# Substitutions in a helical minibinder against aldehyde-activating protein

The starting design was an 88-residue minibinder that laid its second helix across the target, aldehyde-activating protein, with its first and third helices supporting it on either side. All structures and outcomes described here came from computation, and none was measured in an experiment.

Target sequence: MSKSGSCLCGEVEVHASQVEEGVGACHCSMCRKWSGGPFYAAHCGTSVTFKGEDAITRFASSAWGERGFCHRCGTHLFFQHVESGAYFIPAGIFNDNSLKLESEIFTDEKGSYYALDADSIKMTGAEFIASMEKGE

Starting design: GRPPPSTPEDRVADRARRRALVRRAVRRLRELRVLLRAAKAAGSEEARREIIRIRNEVQEFAQVMKARGADSKEARELLLELLDLLQQ

The two are predicted to dock like this:
Amino acid sequence: MSKSGSCLCGEVEVHASQVEEGVGACHCSMCRKWSGGPFYAAHCGTSVTFKGEDAITRFASSAWGERGFCHRCGTHLFFQHVESGAYFIPAGIFNDNSLKLESEIFTDEKGSYYALDADSIKMTGAEFIASMEKGE
Amino acid sequence: GRPPPSTPEDRVADRARRRALVRRAVRRLRELRVLLRAAKAAGSEEARREIIRIRNEVQEFAQVMKARGADSKEARELLLELLDLLQQ
Repeated sequence: MSKSGSCLCGEVEVHASQVEEGVGACHCSMCRKWSGGPFYAAHCGTSVTFKGEDAITRFASSAWGERGFCHRCGTHLFFQHVESGAYFIPAGIFNDNSLKLESEIFTDEKGSYYALDADSIKMTGAEFIASMEKGE
Repeated sequence: GRPPPSTPEDRVADRARRRALVRRAVRRLRELRVLLRAAKAAGSEEARREIIRIRNEVQEFAQVMKARGADSKEARELLLELLDLLQQ
């Protein structure tokens, strides 16, 4: 399904043609630092385009990925995997209540100051890695 | 999702790309293990900052490993070992 959204100031528009319905929340320490809470990632693959791309600052957060944000208003726009080009976009960018929280990972690193009231698949970091062994 | 390979040549190229990604991932994870052990032993302020950078890289890799096809038994085992070391 396709979705669109923008940063707070409107300088950047995000257009994704293939957005997965399930949102994953990552509770790891990096994601909490970046997002101010868990990172609610909508998986958008490579079918993402931007208007106002000149306003995007990219930060190479590791050898595996870059994080983008609007340099004018600071709105966090994406995490992009370097090798595949796949985009993970904060679900709030789309402001679309048809998205559903489907899974949570790194639940063992969740901050003590919040809780999510959702019927989601929950995995610690180790459980998430073990699930990859089974091809999940 | 990612579109499937559509031709025999595309399937060969995709498998080669996946193998190369796995090799790079394993090499990097082995390097991170060495760096993490050295940083934990050093105990300096610079070492503490390096541990933070290593934690960030390990956590980001875990999040994208399956989606890109960098997953292998060795990569998963290295990743679990790194997460364990980071929790000590």

In the middle of helix 2, binder E60 reached target S61, S62 and R67, while binder Q59 hydrogen-bonded to target S29 and E109. Helix 1 met target W64 and E83. Helix 3 rested its leucines on a hydrophobic patch formed by target F106, A126 and I129.

## The middle of helix 2 and the face of helix 3

Round 1 examined E60D. The binder's glutamate lay against target M30 and F79, hydrogen-bonded to target S61 and S62, and formed a salt bridge with target R67. Predicted binding was diminished by the substitution, and the starting design remained the running best. The variant could not be placed reliably, but aspartate is one carbon shorter and may have struggled to reach the same partners in this design.

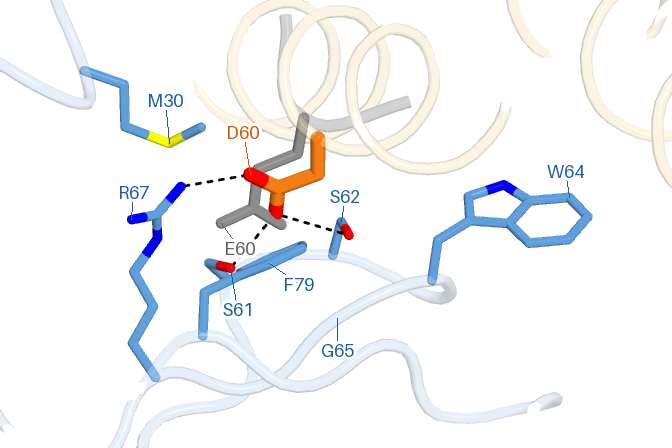
Binder E60D, with the old side chain in gray, the new one in orange, and target residues including S61, S62 and R67 in blue. These views use one predicted model apiece and draw its polar contacts as dashes; the text counts only contacts that most of the models share.

Round 2 combined E60D with R76Y and L79V. On helix 3, binder R76 had touched target I129, M132 and E133, and binder L79 had touched target I129. What the trio produced was weaker predicted binding, with no dependable pose. Since E60D had already been unfavorable alone, the effect of the other substitutions remained unclear.

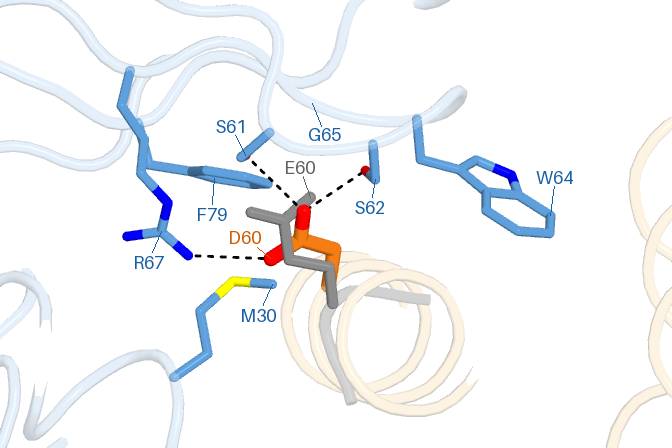
Binder E60D among target M30, S61, S62, R67 and F79.

Round 3 brought G1S, Q59Y and Q87R. Binder G1 had no stable contact, Q87 grazed target D108, and Q59 touched target C28 while hydrogen-bonding to target S29, E109 and the M30 backbone. With these substitutions introduced, binding was predicted to improve, and the variant became the running best. Binder Y59 kept the bonds to target S29 and E109 and packed against target C28, M30, F106 and E109. Binder R87 formed a salt bridge with target D108, while binder S1 stayed free. Tyrosine plausibly helped by adding a broad ring while retaining a polar tip, although its contribution was not isolated.

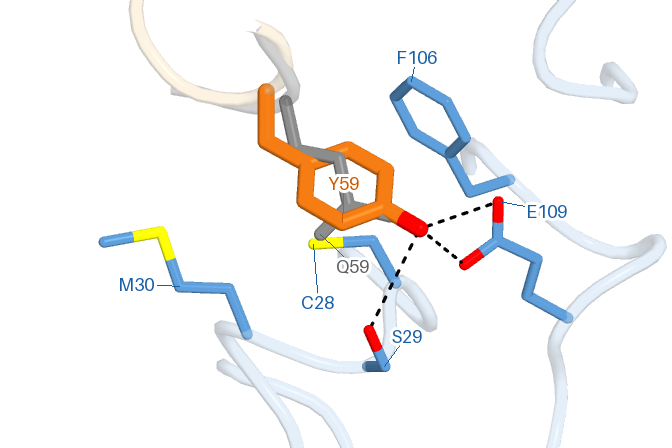
Binder Q59Y with target C28, S29, M30, F106 and E109.

Round 4 examined E60K, replacing a glutamate that now also hydrogen-bonded to the backbone of target G65. Predicted binding was greatly diminished, and no reliable pose emerged. Lysine would bring a positive charge toward target R67 and cannot accept hydrogen bonds, which probably made it a poor match for this polar pocket.

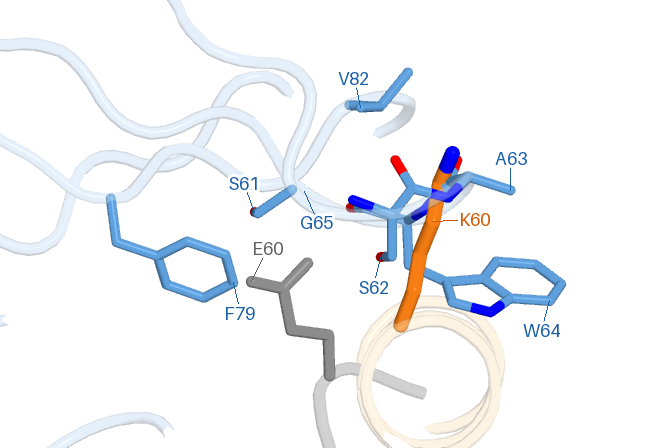
Binder E60K laid onto the earlier design's pose, with target S61, S62, W64, G65 and F79.

Round 5 made Y59W, at the tyrosine lying among target C28, M30 and F106. What it produced, where the target was concerned, was far weaker predicted binding. The variant's placement was uncertain. The larger indole may not have fitted, and it lacked the hydroxyl that had presumably bonded to target S29 and E109.

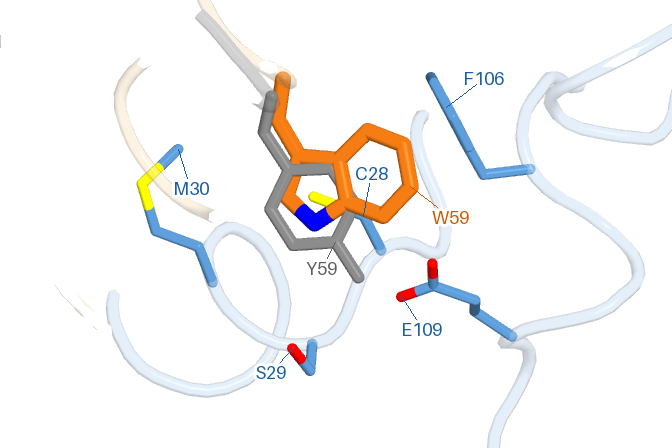
Binder Y59W beside target C28, S29, M30, F106 and E109.

Round 6 tried L79Y, where the binder's leucine now only brushed target I129. Once tyrosine was introduced, binding was predicted to weaken sharply. There was no trustworthy pose to inspect, but a light contact need not mean spare room, and the ring may have crowded the target or the binder's own helices.

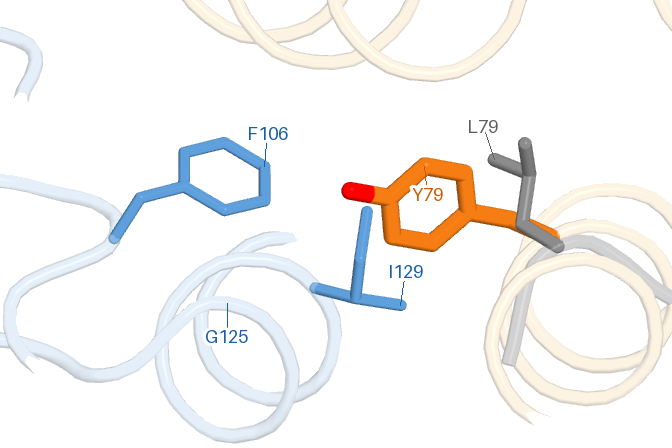
Binder L79Y near target F106, G125 and I129.

## Along helix 2 and across to helix 1

Round 7 examined A67Y, at a binder alanine with no lasting target contact. Predicted binding was greatly enhanced, and the substitution joined the running best. The new ring lay against target H81, A86 and F88, apparently covering a surface that a methyl group could not reach. Elsewhere, binder L21 and R24 gained contact with target W64, and binder Q63 with target F128, while binder K66 and R76 let go of target M132 and E133, respectively.

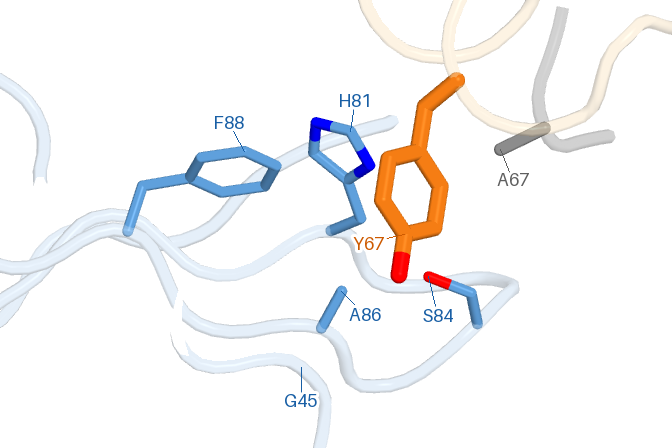
Binder A67Y with target H81, S84, A86 and F88.

Round 8 made R24K in helix 1, where the arginine rested on target W64. What this produced was weaker predicted binding. The lysine held no steady contact despite carrying the same charge, suggesting that arginine's longer reach and flat guanidinium group mattered beside the tryptophan.

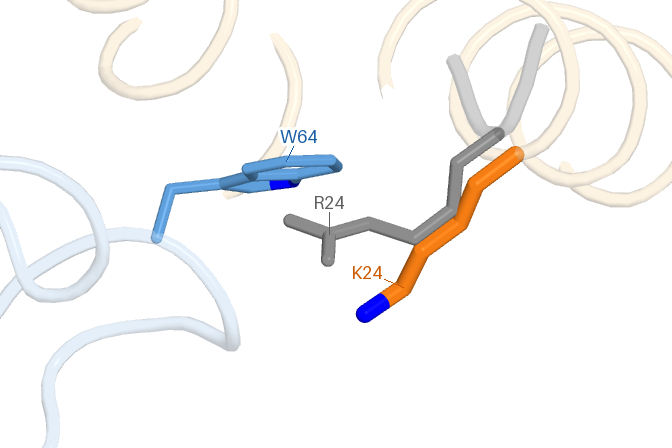
Binder R24K beside target W64.

Round 9 tried E60Q, at the glutamate bonded to target S61, S62, G65 and R67. With glutamine in its place, binding was predicted to weaken greatly, and the complex could not be modelled with confidence. Glutamine has nearly the same shape, so the loss of the negative charge was the likely cause.

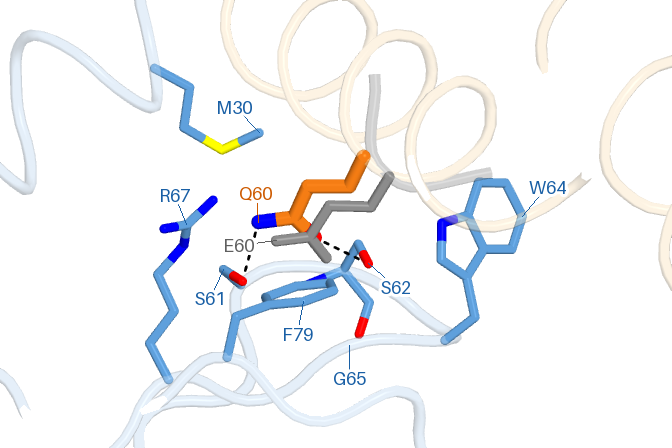
Binder E60Q among target S61, S62, G65 and R67.

Round 10 examined N56M, at an asparagine that touched target M30. Predicted binding was diminished by it. Methionine kept that contact and added target F59 and S61, but binder Y59 lost its hydrogen bond to target S29, and binder L21 and R24 came off target W64. The added bulk may have shifted the binder at the expense of more useful interactions.

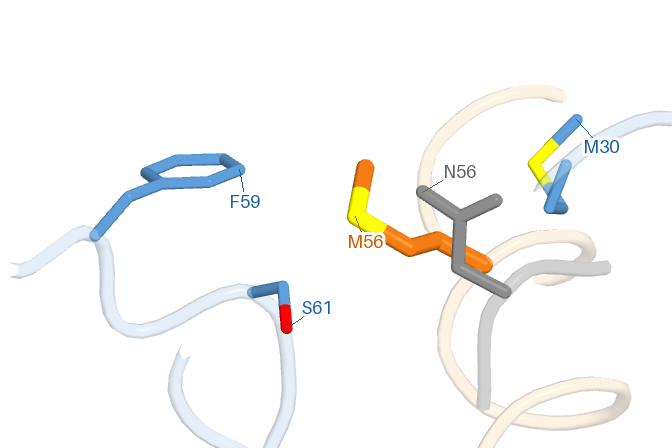
Binder N56M with target M30, F59 and S61.

Round 11 reversed a charge with R68E, where the arginine had formed a salt bridge with target E83. What the reversal produced was far tighter predicted binding, and it was carried forward. Binder E68 still touched target E83, a pairing of like charges that did not itself explain the gain. However, binder R24 now formed a salt bridge with that target residue, binder K66 regained target M132, and binder Y67 reached target S84. One possibility is that the binder's arginines had been competing for the same partner.

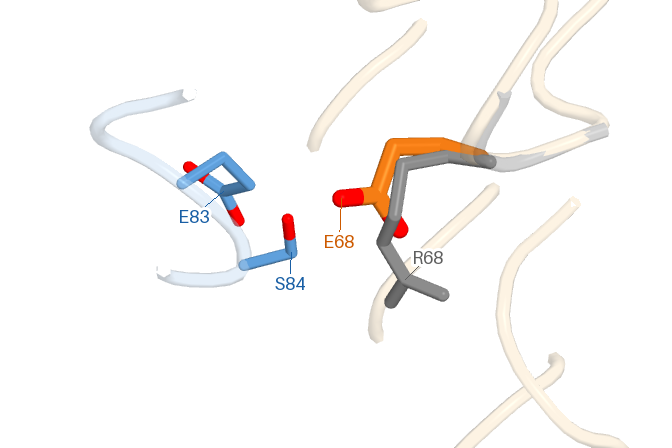
Binder R68E beside target E83 and S84.

Round 12 tried E60N, with the glutamate still anchored to target S61, S62, G65 and R67. When asparagine was introduced, binding was predicted to weaken. It preserved the serine hydrogen bonds but neither the bond to the G65 backbone nor the salt bridge, and binder E57 lost its hold on target W64. A neutral amide again seemed an incomplete replacement for a carboxylate.

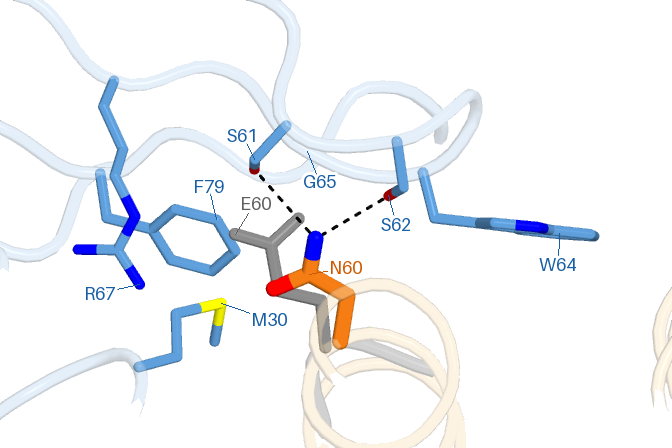
Binder E60N with target S61, S62, W64, G65 and R67.

## Around target W64, E83 and M132

Round 13 examined F61L, where the binder's phenylalanine lay against target W64. Predicted binding was enhanced, and this variant became the running best. Leucine touched the same tryptophan, and binder R76 gained contact with target M132. The smaller side chain may have settled more comfortably, though the contacts revealed little about why.

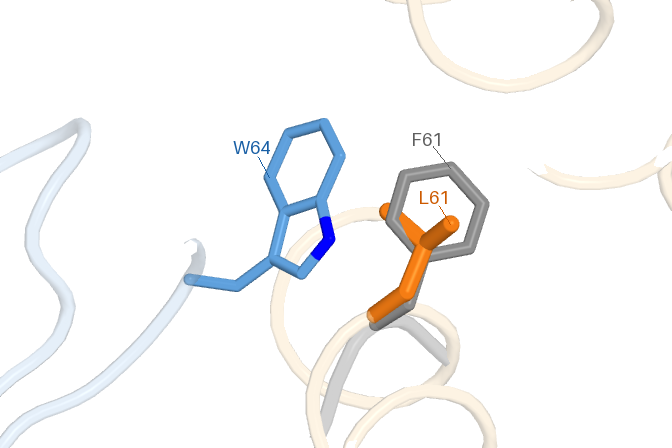
Binder F61L against target W64.

Round 14 combined L21V, R24Q and D71E. Binder L21 had touched target W64 and E83, R24 had paired with target E83, and D71, in a binder loop, had touched target M132. What the set produced was far weaker predicted binding. The valine made no stable contact, the glutamine only skimmed target W64 and E83, and the new glutamate sat near the like charge of target E133. Binder Y67 also shifted away from target S84 and A86. Lost packing, the missing salt bridge and repulsion could each have contributed.

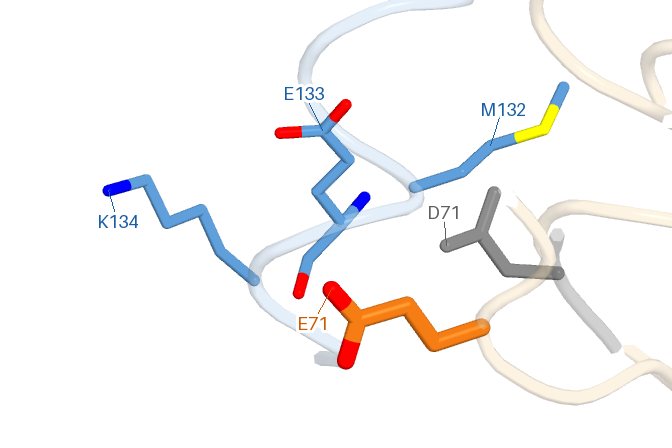
Binder D71E near target M132, E133 and K134.

Round 15 brought L21K, E57V and K66S. Binder L21 spanned target W64 and E83, while binder E57 touched target S62 and hydrogen-bonded to target W64. Binder K66 lay along target F128 and M132 and hydrogen-bonded to target S131. With all three introduced, binding was predicted to weaken greatly. Binder K21 retained only target E83, V57 only packing on target W64, and S66 only packing on target F128 and M132. The lost hydrogen bonds probably mattered, but the size of the drop could not be assigned to one substitution.

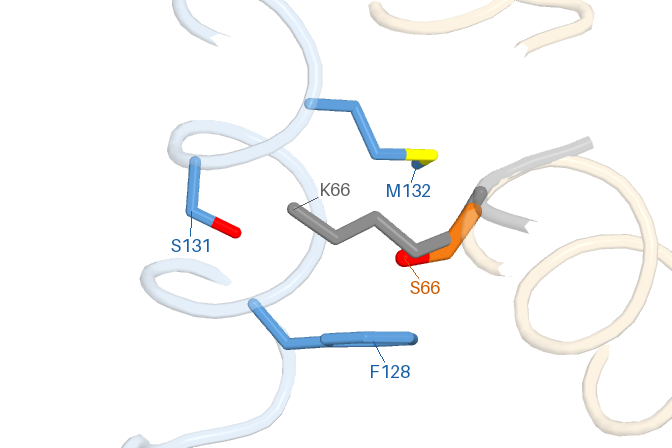
Binder K66S with target F128, S131 and M132.

Round 16 examined E68Y, at the glutamate next to target E83. Predicted binding was diminished by it. Tyrosine touched target E83 and S84, but binder L21 lost its contact with target E83. Like the earlier arginine, a large side chain here may have interfered with the approach of helix 1.

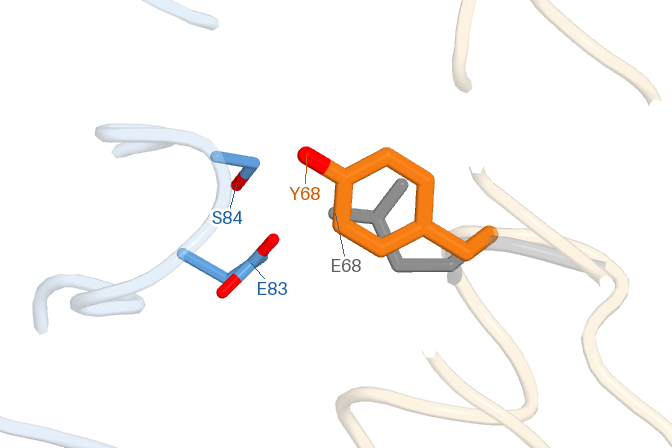
Binder E68Y beside target E83 and S84.

Round 17 made L21K alone, removing the leucine that lay on target W64 and E83. What it produced was weaker predicted binding. Lysine left the tryptophan and scarcely reached target E83, despite their opposite charges. This position appeared to benefit more from hydrophobic packing than from a possible ion pair.

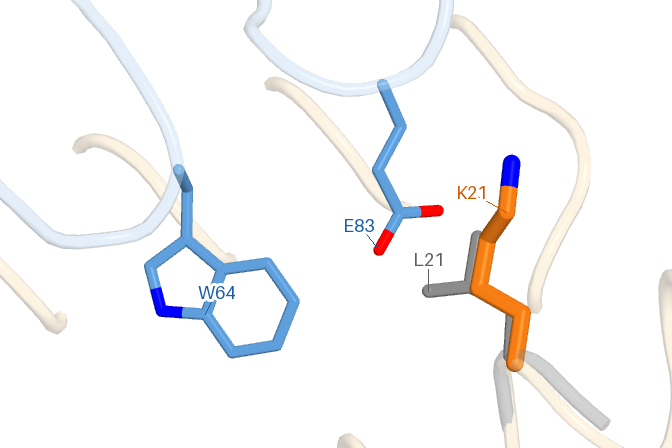
Binder L21K near target W64 and E83.

## The pocket at target S61 and S62

Round 18 applied E60D to the running best, whose glutamate touched target M30 and F79 and bonded to target S61, S62, G65 and R67. With aspartate introduced, binding was predicted to stay about the same, and the running best kept E60. Aspartate lacked the salt bridge but held the serine hydrogen bonds and added a bond to the target S62 backbone, while binder R87 paired with target D108. The same substitution had been unfavorable in round 1, so the surrounding interface may have become better able to support a shorter acid.

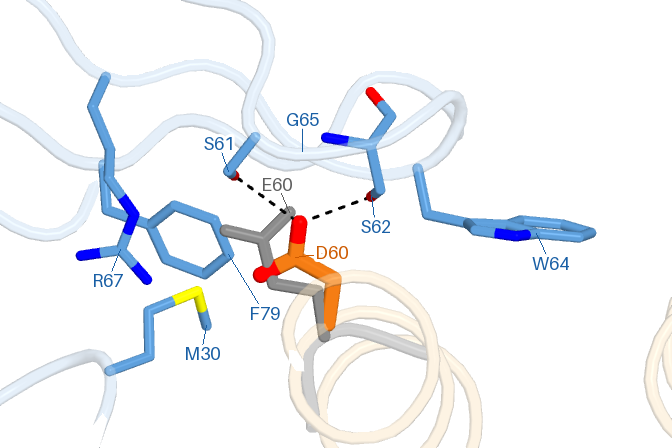
Binder E60D with target S61, S62, G65, R67 and F79.

## The whole interface

The best design overall came from round 13 and carried G1S, Q59Y, F61L, A67Y, R68E and Q87R. It was predicted to bind far better than the start, and its interface was modelled with confidence.

Final design: SRPPPSTPEDRVADRARRRALVRRAVRRLRELRVLLRAAKAAGSEEARREIIRIRNEVYELAQVMKYEGADSKEARELLLELLDLLRQ

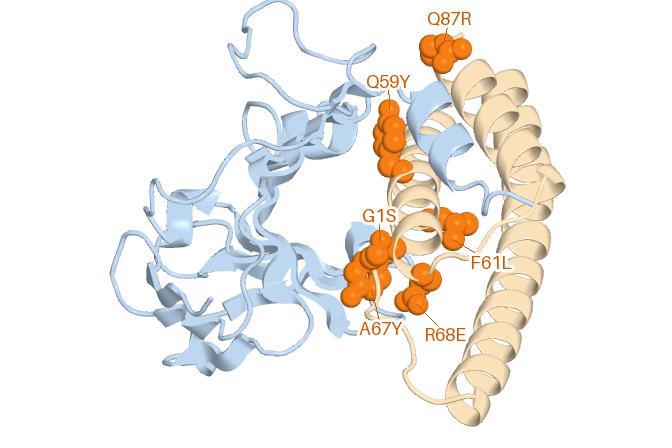
The final complex, with the target in pale blue, the binder in pale orange, and side chains that differ from the start as orange spheres.

The predictions favored an interface carried by helix 2, with an acid at binder position 60 facing target S61, S62 and R67. Glutamate was the most dependable choice, and aspartate matched it only in the later design. They favored tyrosine at binder position 67, covering target H81, A86 and F88, and tyrosine over tryptophan at position 59, where packing and hydrogen bonding went together. Leucine was preferred to phenylalanine at position 61, and glutamate to arginine or tyrosine at position 68.

On the flanks, the predictions favored binder L21 and R24 beside target W64 and E83, and the best design kept its helix 3 leucines against target I129. Binder E57 and K66 also seemed worth retaining, although they were changed only as part of a group. The changes to avoid, by these predictions, were an amide or a positive charge at binder position 60, lysine at 21 or 24, and the bulk of methionine at 56, tryptophan at 59 or tyrosine at 79.